# Reading an interface: a helical minibinder against SecB

The target is SecB, a protein-export chaperone, here from a bacterium of the PVC group. The sequence used may cover just one domain.

Target sequence: MKRSPLQLENYFITALNVTANRDYNPQQGGELKDEGLEIEPYFTPKADSPRSWQVILHIQLQSASGRNVPYYFMVEIVGFFTVSESYPDDKIEWLVRTNATSVLYSTAREILRNTMAQGPFSPLLLPTASFYLPETFKMLEKNEEKG

Starting binder, 66 residues: QSQLEWMLEGYLDMLDRLEEKYPDRKKAAEELKEEIRRALKNGPSEEEVRRLARKVSRIYREAMSQ

Structure prediction before any mutation:
Amino acid sequence: MKRSPLQLENYFITALNVTANRDYNPQQGGELKDEGLEIEPYFTPKADSPRSWQVILHIQLQSASGRNVPYYFMVEIVGFFTVSESYPDDKIEWLVRTNATSVLYSTAREILRNTMAQGPFSPLLLPTASFYLPETFKMLEKNEEKG
Amino acid sequence: QSQLEWMLEGYLDMLDRLEEKYPDRKKAAEELKEEIRRALKNGPSEEEVRRLARKVSRIYREAMSQ
């Protein structure tokens, strides 16, 4: 095992809501698909500390009408990260936007699964996700340095 | 910049993104951003940040339920 140049220093769950769907019909399936699942990350560097980052990840499935899933949920997780002094300055934001988001997503997935495990239906499992999005590529193409 | 101030800056970014995605929520988002800016100017307490965080989460949840 080798330490990552990106370290999670602390995190909090700032919101967690899980509601069982009373109208859930297990005979018609209920697998979670990409449709209706909202995953939104927010990135805030600390003032005058370009290697210290706050990441907020909001994950929500709030469609109660018509959707046949066993649970609706929302989770909001905030993580605080540092980037190693040896990591290239021009790649800090890319590292955070891709890797920090993935760390928080994996944490949120397990929290949701454990919470749903206490409910009346089988837990929904969040899909494996990639955070190497087109927006992230655009940042690499333009200029990753921020002053 | 304290951690409390840093968290409030993150919420301002969230509200900016909410306005872009849900224009019908723009007025509510702008009002909440002004509350956050006042807290930043006056030096926010832990209690105030928690209250503001709950408001941000609520407006976001409501916007996504449409």
């Amino acid at each position: 095992m080798k330490r990552s140049p990106l370290q999670l220093e602390n995190y909090f769950i700032t919101a967690l809501n899980v509601t069982a769907n009373r109208d859930y019909n297990p005979q018609q399936g209920g697998e979670l698909k990409d449709e209706g699942l909202e995953i939104e990350p927010y990135f805030t560097p600390k003032a005058d500390s370009p290697r210290s980052w706050q990441v907020i990840l909001h994950i929500q499935l709030q469609s109660a009408s018509g959707r046949n899933v066993p649970y609706y949920f929302m989770v909001e997780i905030v993580g605080f990260f540092t980037v190693s002094e040896s990591y290239p300055d021009d790649k800090i934001e890319w590292l955070v936007r891709t890797n920090a988001t993935s760390v928080l997503y994996s944490t949120a997935r397990e929290i949701l699964r454990n919470t749903m495990a206490q409910g009346p239906f089988s837990p929904l499992l969040l899909p494996t996700a990639s955070f190497y999005l087109p927006e992230t590529f655009k940042m690499l193409e333009k200029n990753e340095e921020k002053g | 910049q304290s951690q409390l101030e840093w968290m409030l800056e993150g919420y301002l970014d969230m509200l900016d993104r909410l306005e872009e995605k849900y224009p019908d929520r723009k007025k509510a988002a702008e009002e909440l951003k002004e509350e956050i800016r006042r807290a930043l100017k006056n030096g926010p307490s832990e209690e105030e940040v928690r209250r503001l965080a709950r408001k941000v989460s609520r407006i976001y949840r409501e916007a996504m339920s449409q």

The site is a face of β-strands with an adjoining loop. It offers the target's acidic E38, E40 and E76, aromatic Y42 and F80, aliphatic I56, and polar T14, T44 and H58, with K46 and A47 in the loop. The binder meets it with its N-terminus and helices 1 and 3.

Each step mutates the parent, meaning the best design so far, and is compared with it. Every structure and every gain, loss or tie described here is computed rather than measured. Mutations always refer to the binder.

## 1. M14F and K21Y

At first look, M14F with K21Y is predicted to hurt binding. In the parent, helix 1 rests M14 against the target's Y42 and I56, while K21 forms salt bridges to the target's E38 and E40. The variant has no reliable pose. A rigid ring may fit poorly at 14, and tyrosine gives up the charge pairing, but the effects cannot be separated. The starting design remains the parent.

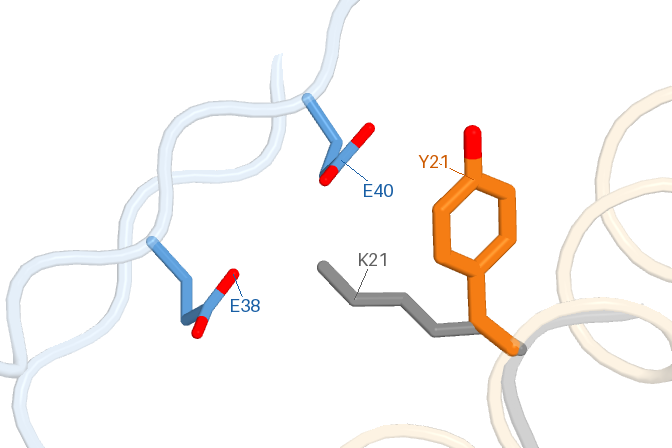
K21Y near target E38 and E40, overlaid on the parent's pose, with the old side chain gray, the new one orange and target residues blue. Here and below, any dashes link polar atoms that lie close in one sampled model; the description keeps to bonds found in a majority of the models.

## 2. M14V and K21Y

With M14V and K21Y, predicted binding falls far below the parent's, again without a trustworthy pose. Only position 14 differs from step 1, so valine appears less suitable than phenylalanine here, perhaps because it is too short to reach the target's Y42 and I56.

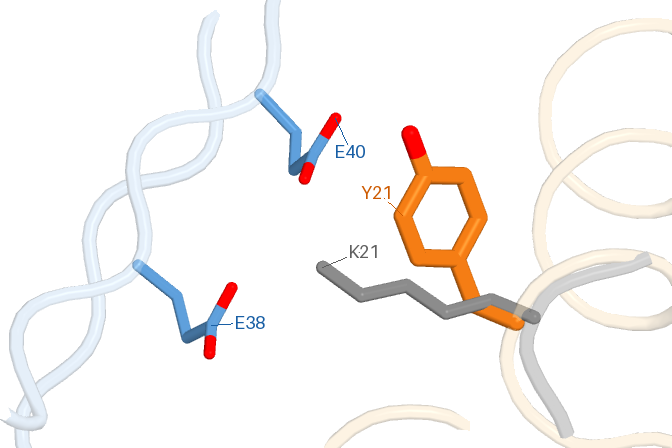
K21Y beside target E38 and E40, with the variant placed on the parent's pose.

## 3. M64R

After M64R, modelled binding is greatly improved. Methionine in helix 3 lay against the target's E38, H58 and Q60. Arginine keeps the H58 contact, forms a salt bridge with E40 and hydrogen-bonds to Y42. A long, positive hydrogen-bond donor plausibly suits this acidic, polar patch better than a hydrophobic chain.

Elsewhere, the binder's D13 gains a hydrogen bond to target T44, while its W6, M7 and Y11 lose packing on T44, F80 and I56, respectively. This design becomes the parent.

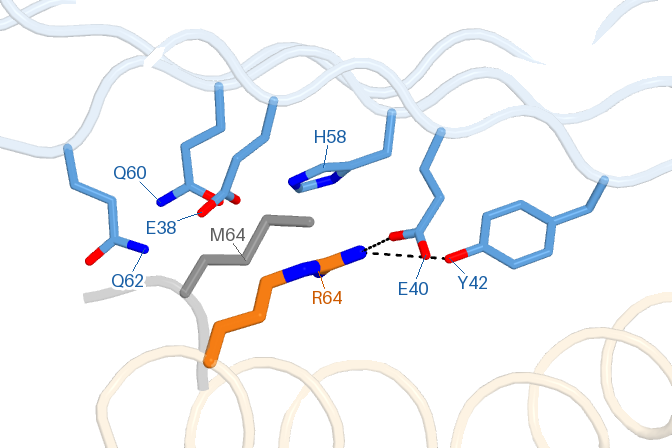
M64R among target E38, E40, Y42, H58, Q60 and Q62.

## 4. Q1F

Next is Q1F, and predicted binding worsens sharply. The binder's terminal glutamine sits against target A47 and hydrogen-bonds to its backbone. Phenylalanine has no polar side-chain group, which may matter at this loop, though no dependable pose emerges to confirm it.

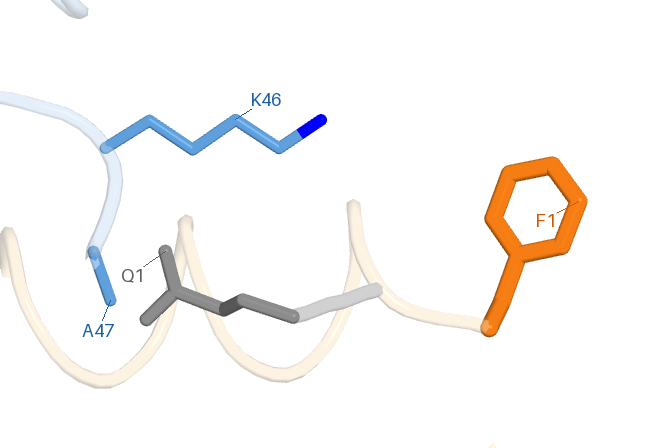
Q1F by target K46 and A47, overlaid on the parent's pose.

## 5. Q1D

Swapping in Q1D is expected to leave a much weaker binder, also with an uncertain pose. Aspartate is polar, but it is shorter than glutamine and lacks the amide donor. Together, steps 4 and 5 suggest that the target's A47 backbone favors glutamine's reach and hydrogen bonding. Q1 stays.

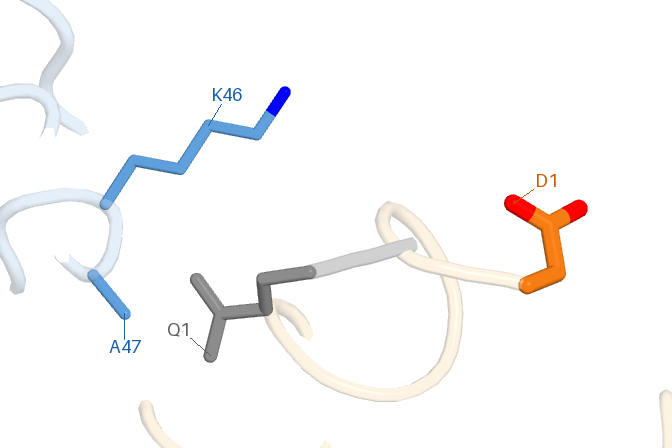
Q1D by target K46 and A47, overlaid on the parent's pose.

## 6. Q3V and E9S

Q3V with E9S seems, in the model, to hurt binding badly. Glutamine 3 grazes the target's F12 and F80, whereas valine makes no lasting contact. Position 9 only brushes target T44 before and after. Such small contact changes do not explain so large a drop.

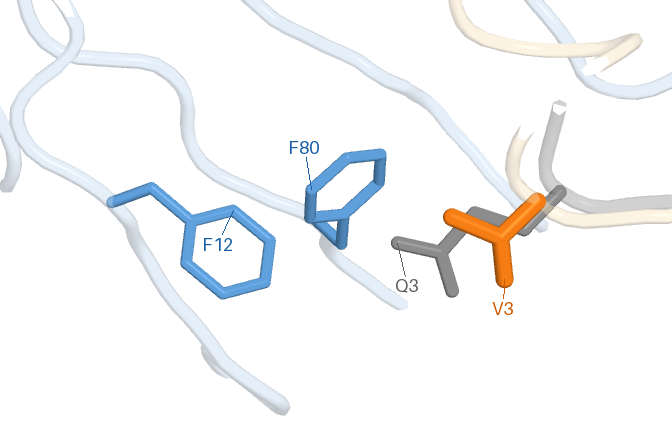
Q3V near target F12 and F80.

## 7. E9R

E9R takes predicted binding well below the parent's. Where glutamate skimmed target T44, arginine skims the stretch from T44 to A47 without settling. In helix 3, Y60 loses its packing on target Y42, and R64 loses its hydrogen bond to that residue. Reversing the charge near target K46 may be unfavorable and shift the whole binder.

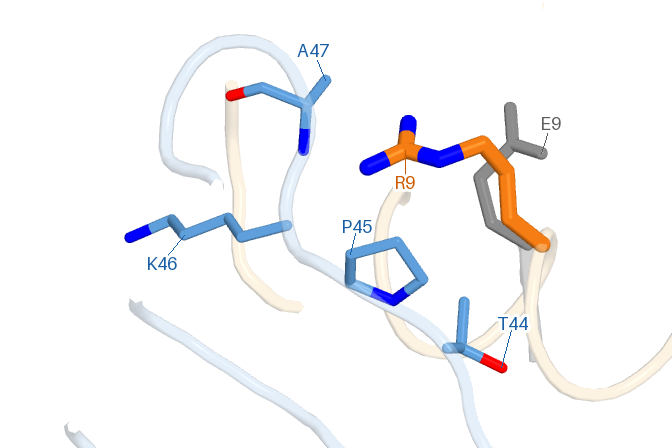
E9R alongside target T44, P45, K46 and A47.

## 8. E9N and D13Y

After E9N and D13Y, computed binding is much reduced, and the pose is unresolved. A bulky ring replaces the aspartate that hydrogen-bonded to target T44. Every replacement of E9 has accompanied a large loss, so its charge may matter despite its slight contact, although only E9R tests that position alone.

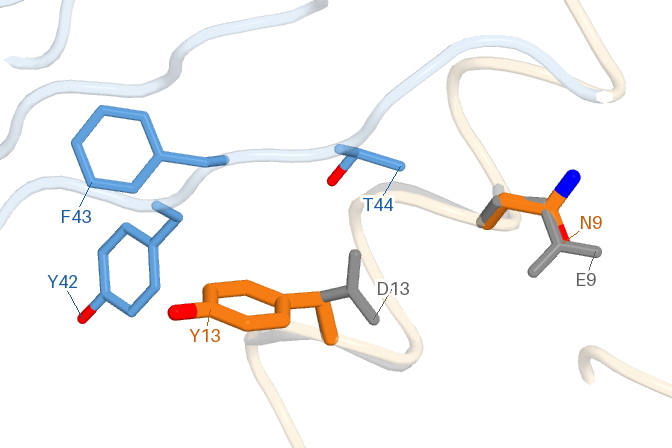
D13Y and E9N near target Y42, F43 and T44, overlaid on the parent's pose.

## 9. M14Q and R64Y

For M14Q with R64Y, predicted binding worsens greatly. Glutamine 14 preserves the packing on target Y42 and I56 and adds a hydrogen bond to E76. Tyrosine 64 lies against target Q60, Q62 and M74, abandoning arginine's links to E40, Y42 and H58.

Other contacts rearrange: binder Y60 trades packing on Y42 for H58, K21 pairs with E38, and M7 returns to F80. Losing arginine is a plausible cause, but burying a polar glutamine could also cost something.

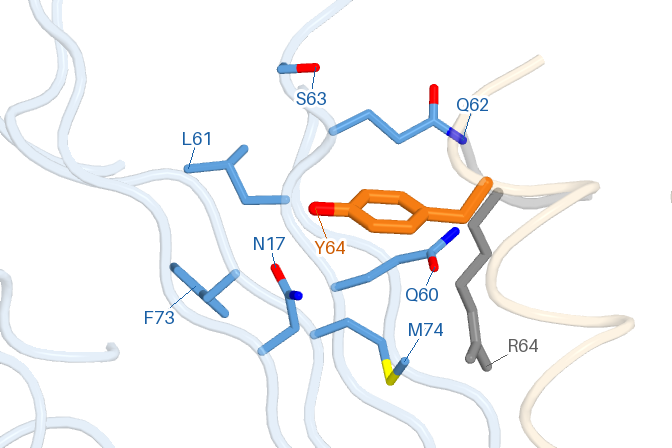
R64Y near target Q60, Q62 and M74, with the parent laid onto the new pose.

## 10. R17D

Introducing R17D is expected to give a far weaker binder. Arginine in helix 1 lay against target Y42. Aspartate keeps that contact and adds a hydrogen bond, while the binder's M7 and Y11 regain packing. However, it places a negative charge close to target E40, and that repulsion probably outweighs the additions.

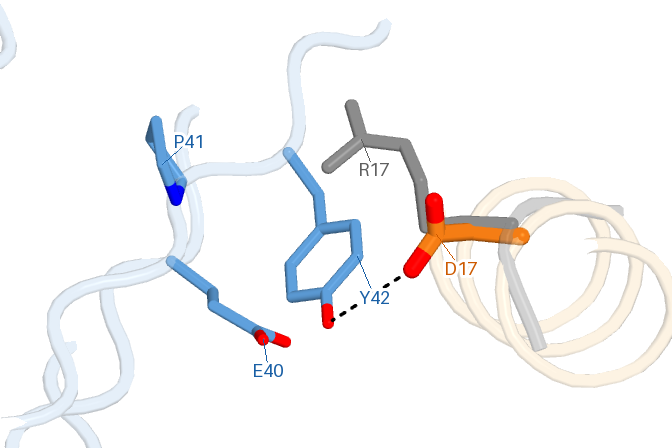
R17D beside target E40, P41 and Y42.

## 11. Y60F and R64L

Y60F with R64L appears, by prediction, to damage binding severely. Phenylalanine still rests on target Y42 but lacks the hydroxyl that bonded to it. Leucine touches target E38 and Q60, with a backbone hydrogen bond to Q62, yet cannot reproduce arginine's bonds to E40 and Y42. The binder's D13 also releases T44. Helix 3 seems to need polar groups here, though the blame cannot be divided.

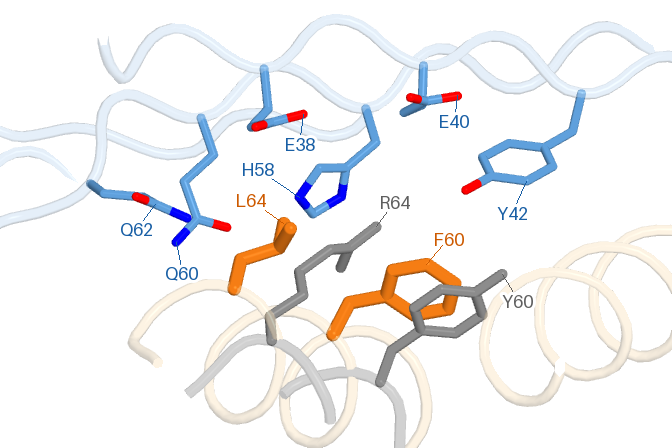
R64L and Y60F near target E38, E40, Y42, H58, Q60 and Q62.

## 12. D13M and A53Y

With D13M and A53Y, predicted binding rises above the parent's. Methionine gives up the hydrogen bond to target T44 and only grazes that strand. Alanine 53 in helix 3 had no stable contact, whereas tyrosine packs against target T14 and hydrogen-bonds to T14 and E76. Its long ring and hydroxyl offer the likelier explanation, but neither mutation is tested alone. Both enter the new parent.

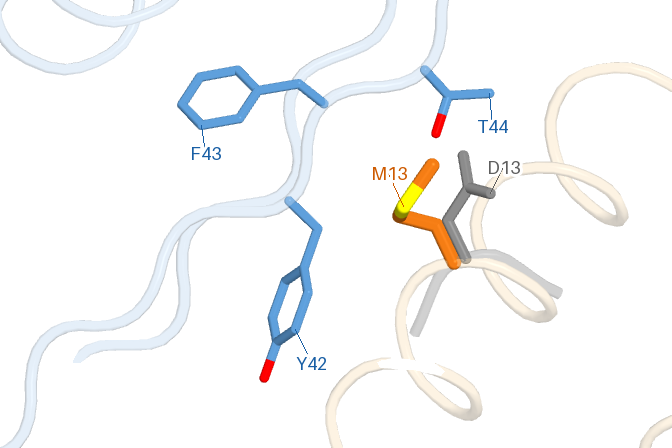
D13M next to target Y42, F43 and T44.

## 13. M14A and R17E

After M14A and R17E, modelled binding is heavily reduced, with no convincing pose. Alanine removes most of the side chain that covered target Y42 and I56. Glutamate puts a negative charge where this parent's R17 forms a salt bridge with target E40, echoing step 10. Either change could be costly.

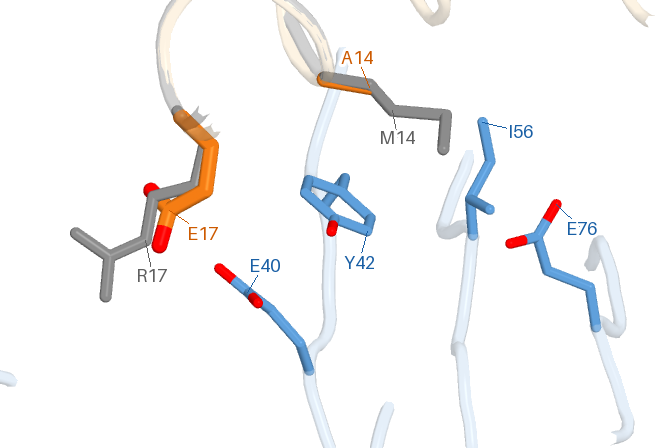
R17E and M14A near target E40, Y42, I56 and E76, overlaid on the parent's pose.

## 14. R17K and Y60A

Now come R17K and Y60A, and predicted binding worsens steeply. Lysine retains contact with target Y42 but not the E40 salt bridge, and alanine 60 loses tyrosine's packing and hydrogen bond to Y42. The binder's Y53 also loses its bonds to T14 and E76, and W6 its bond to the P45 backbone. This spread suggests that Y60 may help seat the binder, although lysine could contribute to the loss.

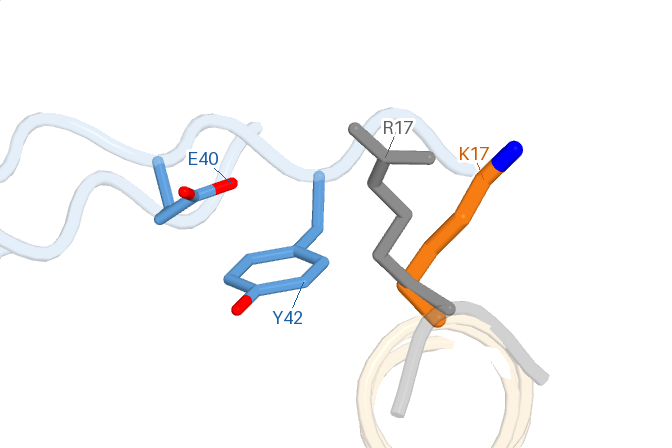
R17K near target E40 and Y42.

## 15. Q3M and M13T

Swapping in Q3M and M13T is predicted to leave a stronger binder. Position 3 packs on target F80 before and after, but methionine may suit the aromatic surface better. Where methionine 13 made only glancing contact, threonine packs against target Y42 and restores a hydrogen bond to T44. Either or both could account for the gain, and this design becomes the parent.

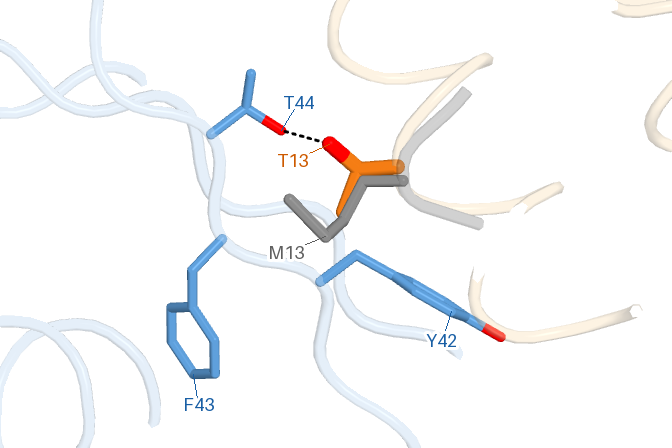
M13T beside target Y42, F43 and T44.

## 16. S2T

S2T looks binding-neutral in the prediction. Neither serine nor threonine holds a contact with the target from this N-terminal loop position, so the extra methyl group presumably has little to act on. The parent keeps S2.

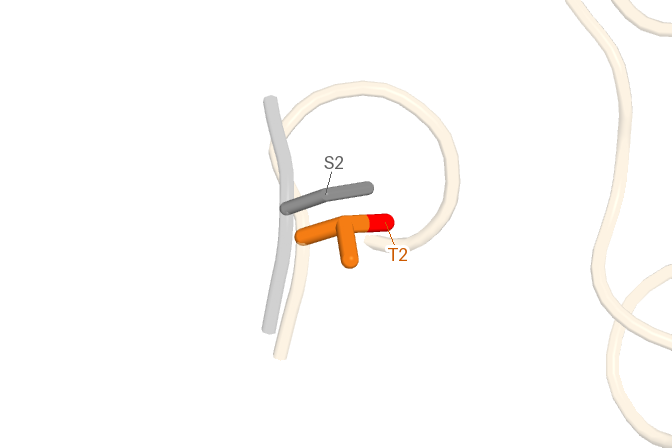
S2T, with no target residue close enough to draw.

## 17. R50K

With R50K, computed binding stays about level with the parent's. This helix 3 position engages the target with neither side chain, and the positive charge is conserved. The parent keeps R50.

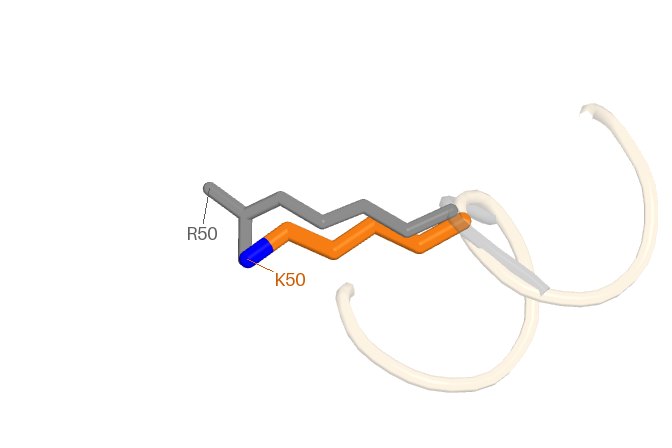
R50K, with no target residue near enough to show.

## 18. R17A and S57F

After R17A and S57F, predicted binding is essentially unchanged. Alanine still touches target Y42 but loses the salt bridge to E40, which the binder's R64 now takes up. Phenylalanine 57 packs on target A15 and M74, where serine had no persistent contact. Gains may offset losses, or R17 may be dispensable while R64 serves E40. The parent is retained.

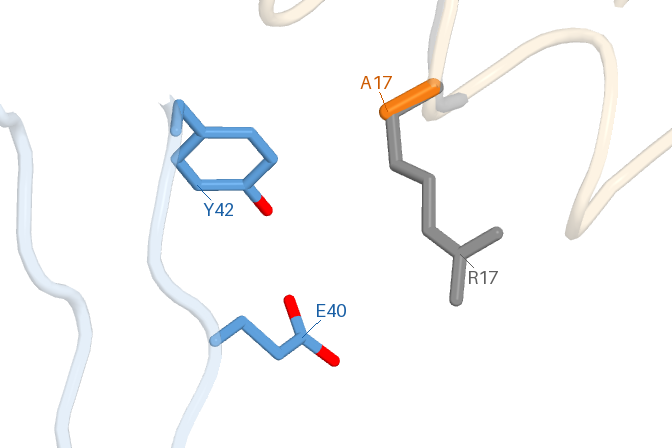
R17A near target E40 and Y42.

## 19. T13D and R64M

The pair T13D and R64M is predicted to make binding much worse. Aspartate only brushes the strand where threonine packed on target Y42 and bonded to T44. Methionine touches target H58 and Q60 and keeps the backbone bond to Q62, but loses arginine's hydrogen bonds to Y42 and H58. Binder R17 also loses its E40 salt bridge. The result agrees with step 3 on the value of arginine, although T13D may share the cost.

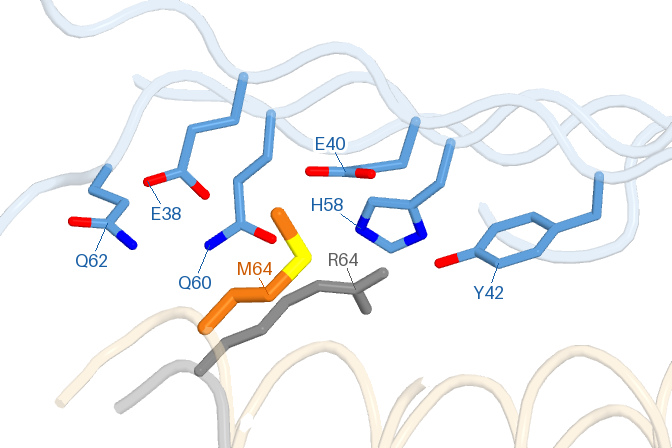
R64M among target E38, E40, Y42, H58, Q60 and Q62.

## What this target wants

The best design is the one from step 15, carrying Q3M, D13T, A53Y and M64R. Its modelled interface is confident, and its predicted binding is far better than the starting design's.

Final sequence: QSMLEWMLEGYLTMLDRLEEKYPDRKKAAEELKEEIRRALKNGPSEEEVRRLYRKVSRIYREARSQ

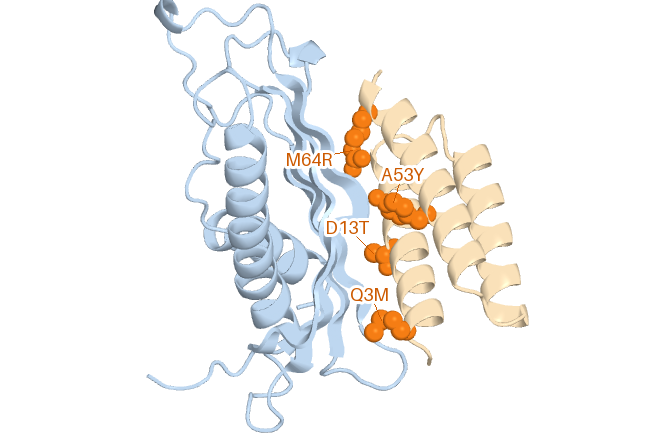
The final complex, with the target pale blue, the binder pale orange and side chains that differ from the start as orange spheres.

At the binder's N-terminal end, the predictions favor Q1 against the target's A47 backbone, with methionines at 3 and 7 covering F80 and F12. W6, never mutated, lies against target P45, K46, S52 to Q54 and F80, and hydrogen-bonds to the backbone at T44 and P45.

Target Y42 is the hub, contacted by binder T13, M14, R17, Y60 and R64. The favored designs have a small hydroxyl side chain at 13 for T44, a flexible hydrophobic one at 14 for I56, and tyrosines at 53 and 60 that both pack and hydrogen-bond, with Y53 reaching T14 and E76. Most of these preferences come from paired mutations. The clearest single gain is arginine at 64, which reaches Y42, H58 and, in some models, E40. In the final design, R17 and K21 supply the positive charge for E40.

The predictions argue against acidic residues at 17, phenylalanine or aspartate at 1, and arginine at 9. Less directly, they discourage shrinking M14 or Y60 and replacing K21 or R64 with uncharged side chains. Conservative changes at 2 and 50 appear to be tolerated.